Side-chain substitutions in a nanobody directed at a bacterial Ig-like domain

An exposed β-sheet that mixes charged, aromatic and aliphatic side chains poses a chemical problem: a binder must cover the nonpolar surface without leaving buried charges unpaired. The site studied here, on a bacterial Ig-like domain-containing protein from Micromonosporaceae, was of this kind. All structures were predicted, and effects on binding were computed from them rather than measured.

Target sequence: MEKGSLWSDGSIEVAGTDVSESTVTLKAEADLTALDLTIRVVMTPGLGDQGATHDVTGGAITATVERRSGALLYHFVLREGTTLPAGTYRFTARYGHDGAGRDATDDTYEAFATDADRRRPHVYGNFDVTD

Starting nanobody, numbered sequentially rather than by an antibody scheme: QVQLQESGGGLVQPGGSLRLSCAASGRIYNILSMSWFRQAPGKEREFVATANASTDFTFYADSVQGRFTVSRDNAKNTVYLQMNSLKPEDTAVYYCAIVGLNDGGKVYEYWGQGTQVTVSS

A model of the two together, with the target as the first chain:
């Protein structure tokens, strides 16, 4: 998805018979002064968090995971007072599940940002599974 | 079909307050967020505020930060915009927008018809 200075894509990599990774790729055309990304992984049998990771350096992202509203919520927030330079960044939720073929149809992502030109791009979508 | 209906607009003096409401009819599966936008005559539509449906996250335009509050009433299936310390520059048509899944699992953005807010000096 593309909106203003922000482009996004959601993908799922099956890392094993019972483990998957959902990655949101964000491409920022301008520096960001605020970012709030949520990856929502809907509860399915055996679902369990195995970590949140990202490729942002310098400790600029606070990542949290909580179970709420029938989902695992992976929340990535740019720390107040920090600037994320224009570039491409990946944010990953890793989770276990019962068996192959977990249904990811209802999984979503949503991101809100403020860029250096004070624009407020808003991107969202589903996840496409890759093999 | 989902329809959004805004209400609570009107005429108010500077410094006054209004509370806008937005109610969805029909089915939106797995709502992600509910947002408010506004459009003044001769200007582009601009973002005002958003509430995440699954977390406590809210997000505001700089021009309304500290004066406007977005909230949700799950029992009434309604989102609100409390507008305090209103200024003439807040005069606009206010639109509700909801992002959610359709019955095919695709993310869709639904829009209301708008409600007029006029702040006269």

In round 1, K106R replaced a CDR3 lysine that only grazed target Asn126. The variant ranked better and became the working design. The arginine lay against Asn126, probably helped by its broad guanidinium group, although binder Ser54 lost a backbone hydrogen bond to target Arg68.

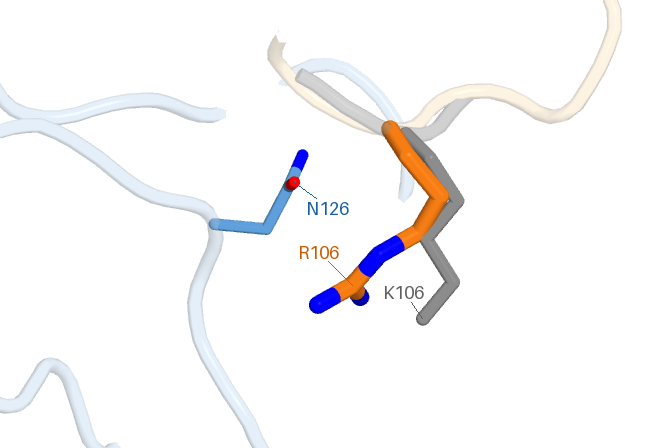
K106R beside target Asn126, with the old side chain gray, the new one orange and the target residue blue. Here and below, any dashes link polar atoms that lie close in one sampled model; only those that persist from model to model count as bonds in the text.

Round 2 combined S54N and T55L in CDR2 with V107Y in CDR3. Binder Ser54 had hydrogen-bonded to target Arg40 and touched Leu73, while binder Thr55 brushed target Arg68 and Leu73. Binder Val107 had rested on target Thr108, Tyr124 and Gly125, with a backbone hydrogen bond to Asn126. The combination was predicted to bind far worse and was discarded. It could not be placed reliably on the target. Tyrosine may have been too large for the valine's site, but its effect was not isolated.

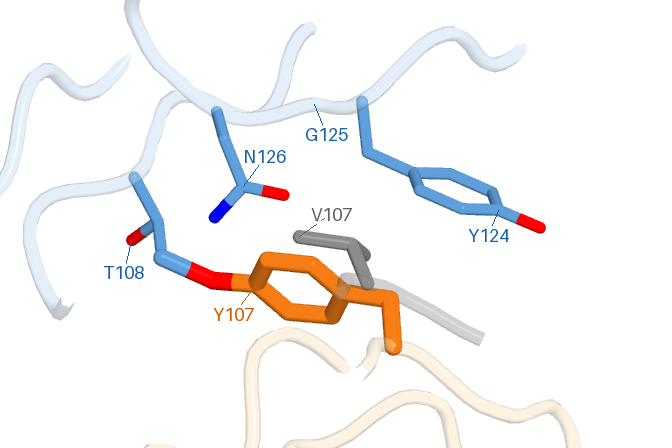
V107Y with target Thr108, Tyr124, Gly125 and Asn126.

Round 3 introduced G105R at a CDR3 glycine whose backbone hydrogen-bonded to target Asn126. The modelled interaction became much stronger, and the substitution was kept. The arginine preserved that bond, touched target Thr105 and formed salt bridges with target Asp103 and Asp106. A positive charge reaching this acidic loop was the likely benefit. Binder Thr55 also gained contact with target His75, and binder Arg106 a hydrogen bond to target Asn126.

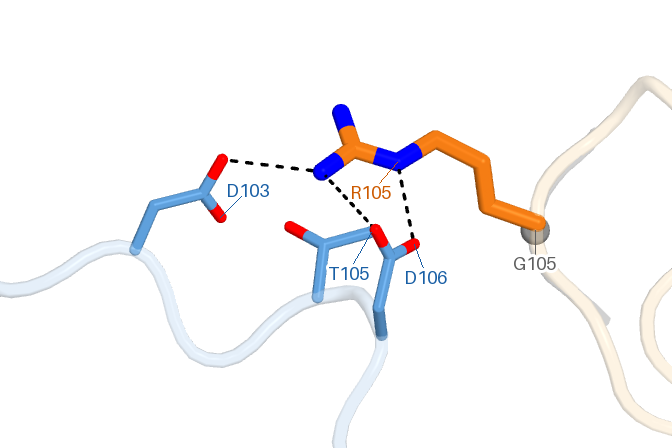
G105R with target Asp103, Thr105 and Asp106.

In round 4, T50V and D56N altered a CDR2 threonine lying on target Phe112 and an aspartate salt-bridged to target Arg68. The pair was predicted to weaken binding and was dropped. Valine still touched Phe112, but asparagine found no stable partner, and neighboring contacts shifted. Loss of the charge pair was the likelier cause.

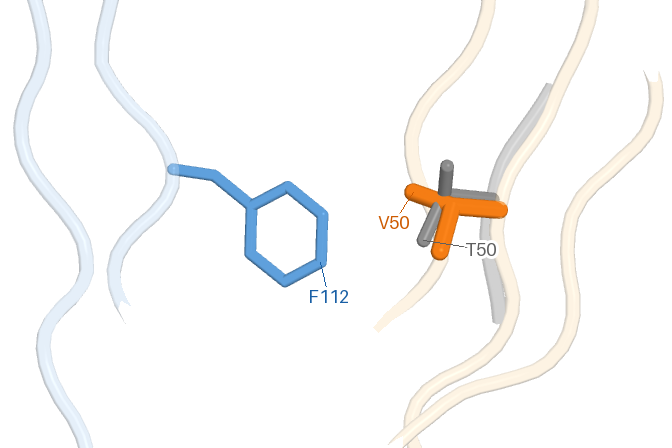
T50V beside target Phe112.

Round 5 paired N30V in CDR1 with S54L in CDR2. The asparagine had skimmed target Arg40 and Asp106, and the serine lay against target Leu73. This variant ranked better and was carried forward. Both new side chains packed against Arg40, the leucine retained Leu73, and binder Asn52 gained a hydrogen bond to target Thr38. Nonpolar contact along the arginine's aliphatic stem may have outweighed losses elsewhere, including hydrogen bonds to target Tyr124 and Asn126.

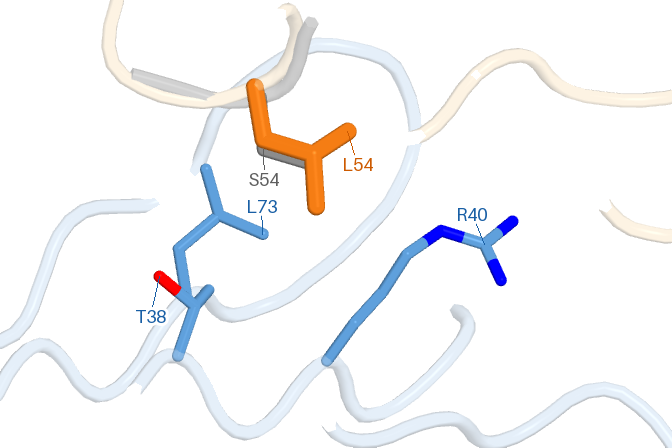
S54L with target Thr38, Arg40 and Leu73.

In round 6, L54N and F57L replaced the leucine on target Arg40 and Leu73 and a CDR2 phenylalanine on target His75. The change was predicted to be severely damaging and was not kept. Asparagine kept Leu73 and made a backbone hydrogen bond to target Arg68, but both it and binder Val30 lost Arg40. Binder Leu57 scarcely reached target Asp36 and His75, and the hydrogen bond to target Thr38 disappeared. Reduced packing at either position could have been responsible.

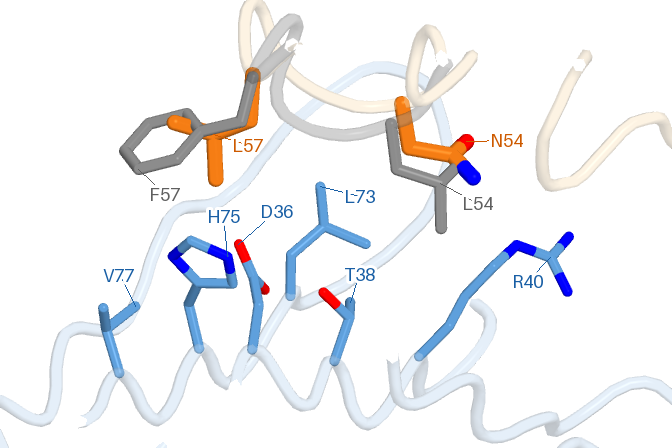
L54N and F57L with target Asp36, Thr38, Arg40, Leu73 and His75.

Round 7 tested L101I at a CDR3 leucine in contact with target Asp106. The modelled interaction weakened, so leucine stayed. Isoleucine touched target Thr108 instead, suggesting that branching nearer the backbone made the acidic loop harder to reach.

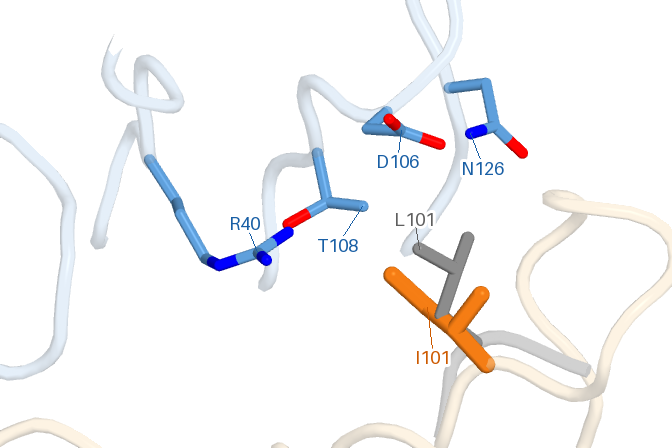
L101I with target Arg40, Asp106, Thr108 and Asn126.

In round 8, S33H replaced a CDR1 serine that hydrogen-bonded to target Glu110 and lay against Phe112. The variant ranked far worse and was rejected. No dependable binding arrangement emerged, possibly because a ring was difficult to accommodate where a small hydroxyl had fitted.

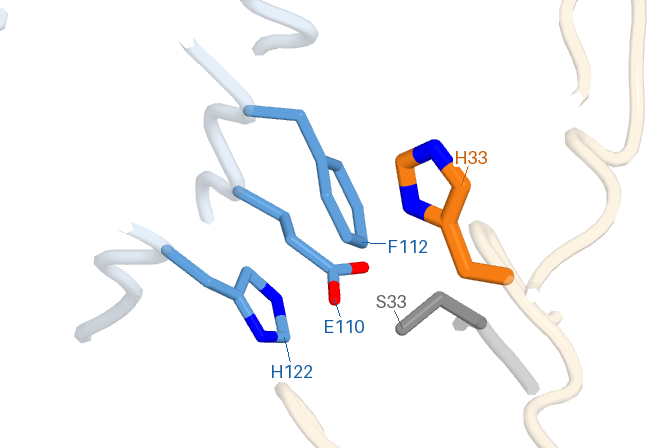
S33H with target Glu110, Phe112 and His122.

Round 9 made V99N in CDR3, where valine contacted target Glu110 and Tyr124. Predicted binding was much worse, and valine was retained. The complex was too uncertain for contacts to be assigned, but a polar amide plausibly made a poor partner for the tyrosine ring.

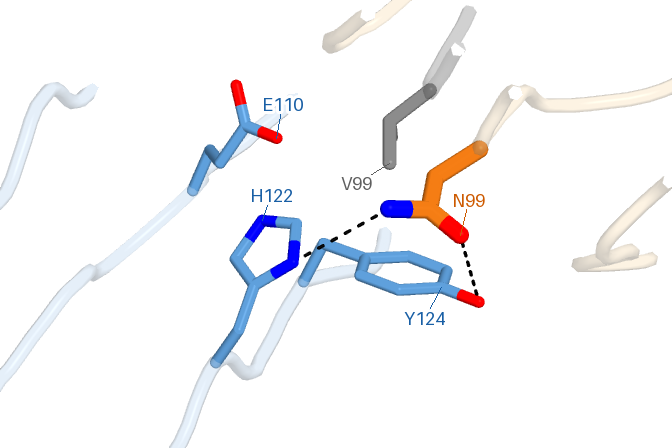
V99N with target Glu110, His122 and Tyr124.

Round 10 combined Y29I, at a CDR1 tyrosine grazing target Asp106, with G104E, at a CDR3 glycine with no persistent target contact. The pair was predicted to be advantageous and entered the working design. Neither new residue engaged the target steadily, so the contacts did not explain the gain.

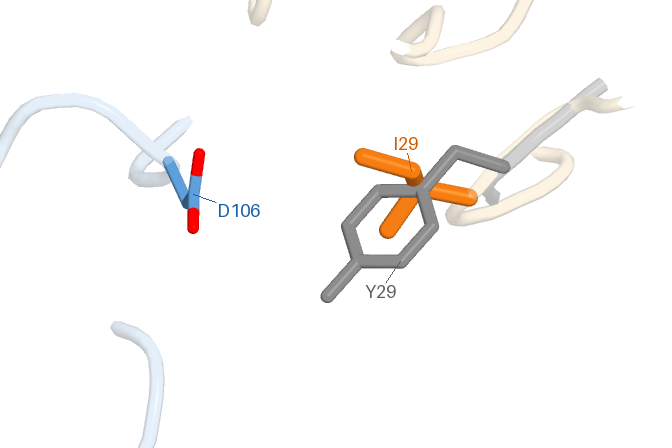
Y29I near target Asp106.

Round 11 brought together N52S and F57S in CDR2 and G100V in CDR3. The asparagine had hydrogen-bonded to target Thr38, the phenylalanine had rested on target His75, and the glycine had no regular partner. The modelled interaction grew stronger, and all three were kept. Of the new residues, only Ser57 engaged the target, hydrogen-bonding to its Asp36. Binder Arg105 packed against target Asp106 but lost its salt bridge to target Asp103, while binder Val99 lost target Glu110 and binder Val107 its backbone bond to target Asn126. Pairing a hydroxyl with a carboxylate may have helped, though no single substitution could be credited.

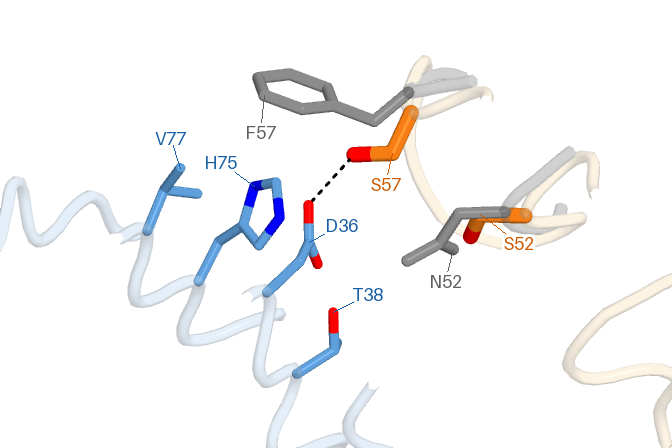
F57S and N52S with target Asp36, Thr38, His75 and Val77.

In round 12, S33R replaced the serine that still contacted target Glu110 and Phe112. It was predicted to weaken binding sharply and was discarded. The nanobody had no reliable placement, suggesting that arginine's bulk outweighed any attraction to the glutamate.

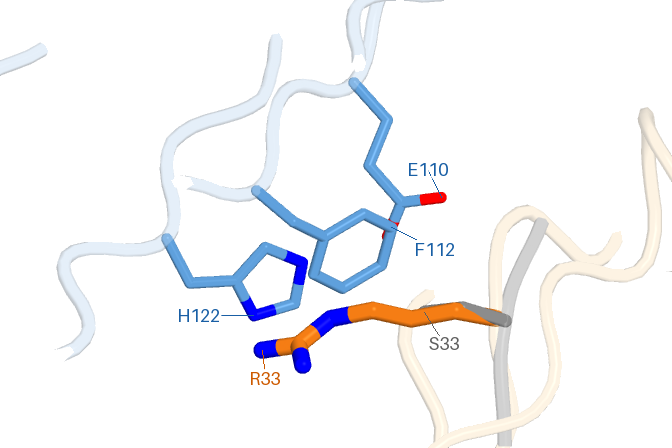
S33R overlaid on the earlier design's pose, with target Glu110, Phe112 and His122.

Round 13 paired I29Y with D56G. The isoleucine had at most brushed target Asp106, whereas the aspartate held the salt bridge to target Arg68. The variant ranked worse and was set aside. Tyrosine packed against Asp106 and hydrogen-bonded to it, and binder Arg72 no longer sat near the like-charged target Arg68, but glycine made no lasting contact. As in round 4, the missing salt bridge was the probable cost.

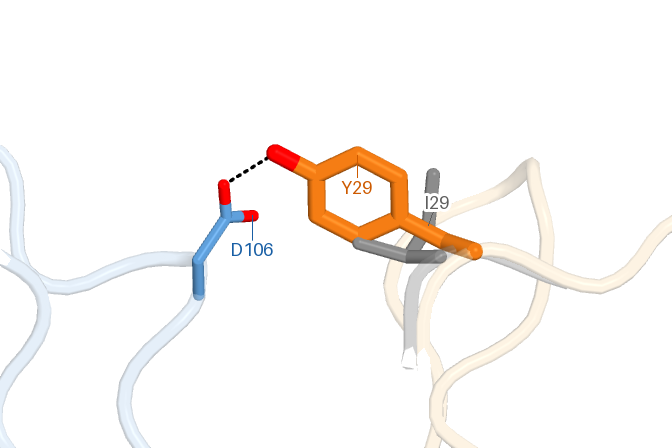
I29Y near target Asp106.

Round 14 combined A53W and S57A in CDR2 with D103P in CDR3. Of the replaced binder residues, only Ser57 had a steady partner, target Asp36. The set was predicted to be tolerated, ranking about the same, and was not adopted. Alanine hardly reached Asp36, tryptophan and proline did not engage the target, and some packing on target Phe112 and Leu73 was lost. The serine's hydrogen bond thus appeared dispensable, unless the other substitutions compensated.

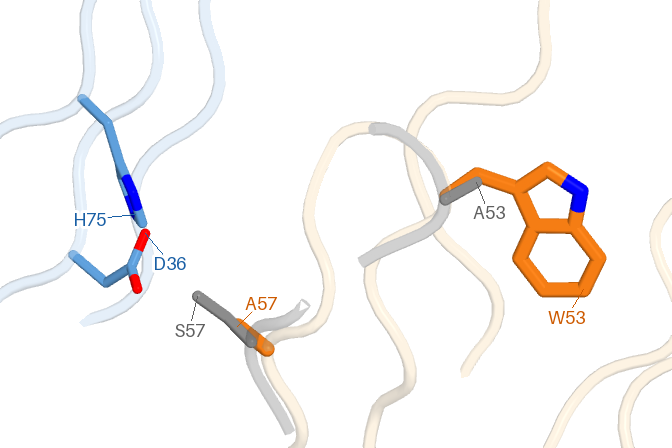
S57A and A53W with target Asp36 and His75.

In round 15, S33H was combined with F59M. The serine contacted target Glu110 and Phe112, and the CDR2 phenylalanine lay on target Asp36 and Phe112. The variant was predicted to bind far worse, leaving the working design unchanged. This time histidine kept the serine's contacts, while methionine touched target Phe112, Ala113 and Arg120. Contacts appeared at target His122 and Glu110, but binder Leu54 lost target Leu73 and binder Val107 lost target Thr108. Accommodating histidine may have shifted the interface, although methionine could also have contributed.

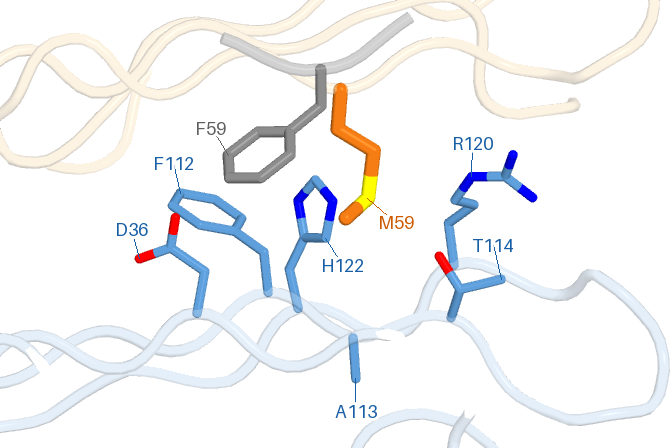
F59M with target Asp36, Phe112, Ala113, Arg120 and His122.

The best design overall came from round 11 and ranked far better than the start, with a confidently predicted interface. It carried Y29I, N30V, N52S, S54L, F57S, G100V, G104E, G105R and K106R.

Final sequence: QVQLQESGGGLVQPGGSLRLSCAASGRIIVILSMSWFRQAPGKEREFVATASALTDSTFYADSVQGRFTVSRDNAKNTVYLQMNSLKPEDTAVYYCAIVVLNDERRVYEYWGQGTQVTVSS

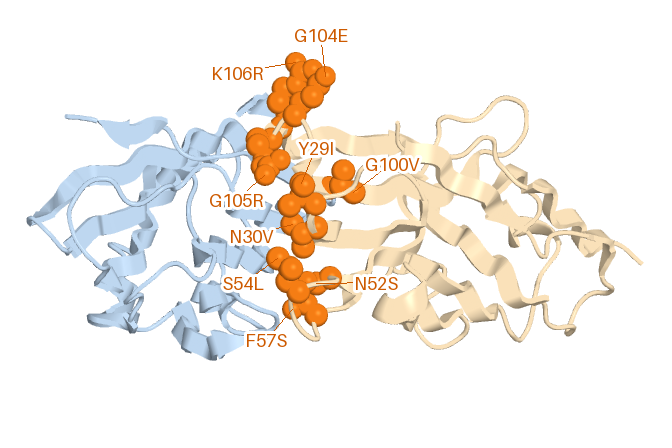
The final complex, with the target pale blue, the binder pale orange and side chains that differ from the start as orange spheres.

The predictions favored a binder with complementary charges on both sides of the site: Arg105 at the target's acidic loop around Asp106, which gave the clearest single gain, and Asp56 opposite target Arg68. Arginine also outranked lysine at binder position 106. Aliphatic side chains supplied much of the packing, with binder Val30 and Leu54 on target Arg40, binder Val99 and Val107 on target Tyr124, and binder Leu101 on target Asp106 and Thr108. A small hydrogen-bonding serine was preferred at binder position 33, facing target Glu110 and sharing target Phe112 with binder Thr50 and Phe59. The predictions disfavored bulky residues at binder position 33, asparagine at 99 and isoleucine at 101. On the less certain evidence of combined substitutions, they also disfavored asparagine at 54, tyrosine at 107 and removal of the negative charge at 56.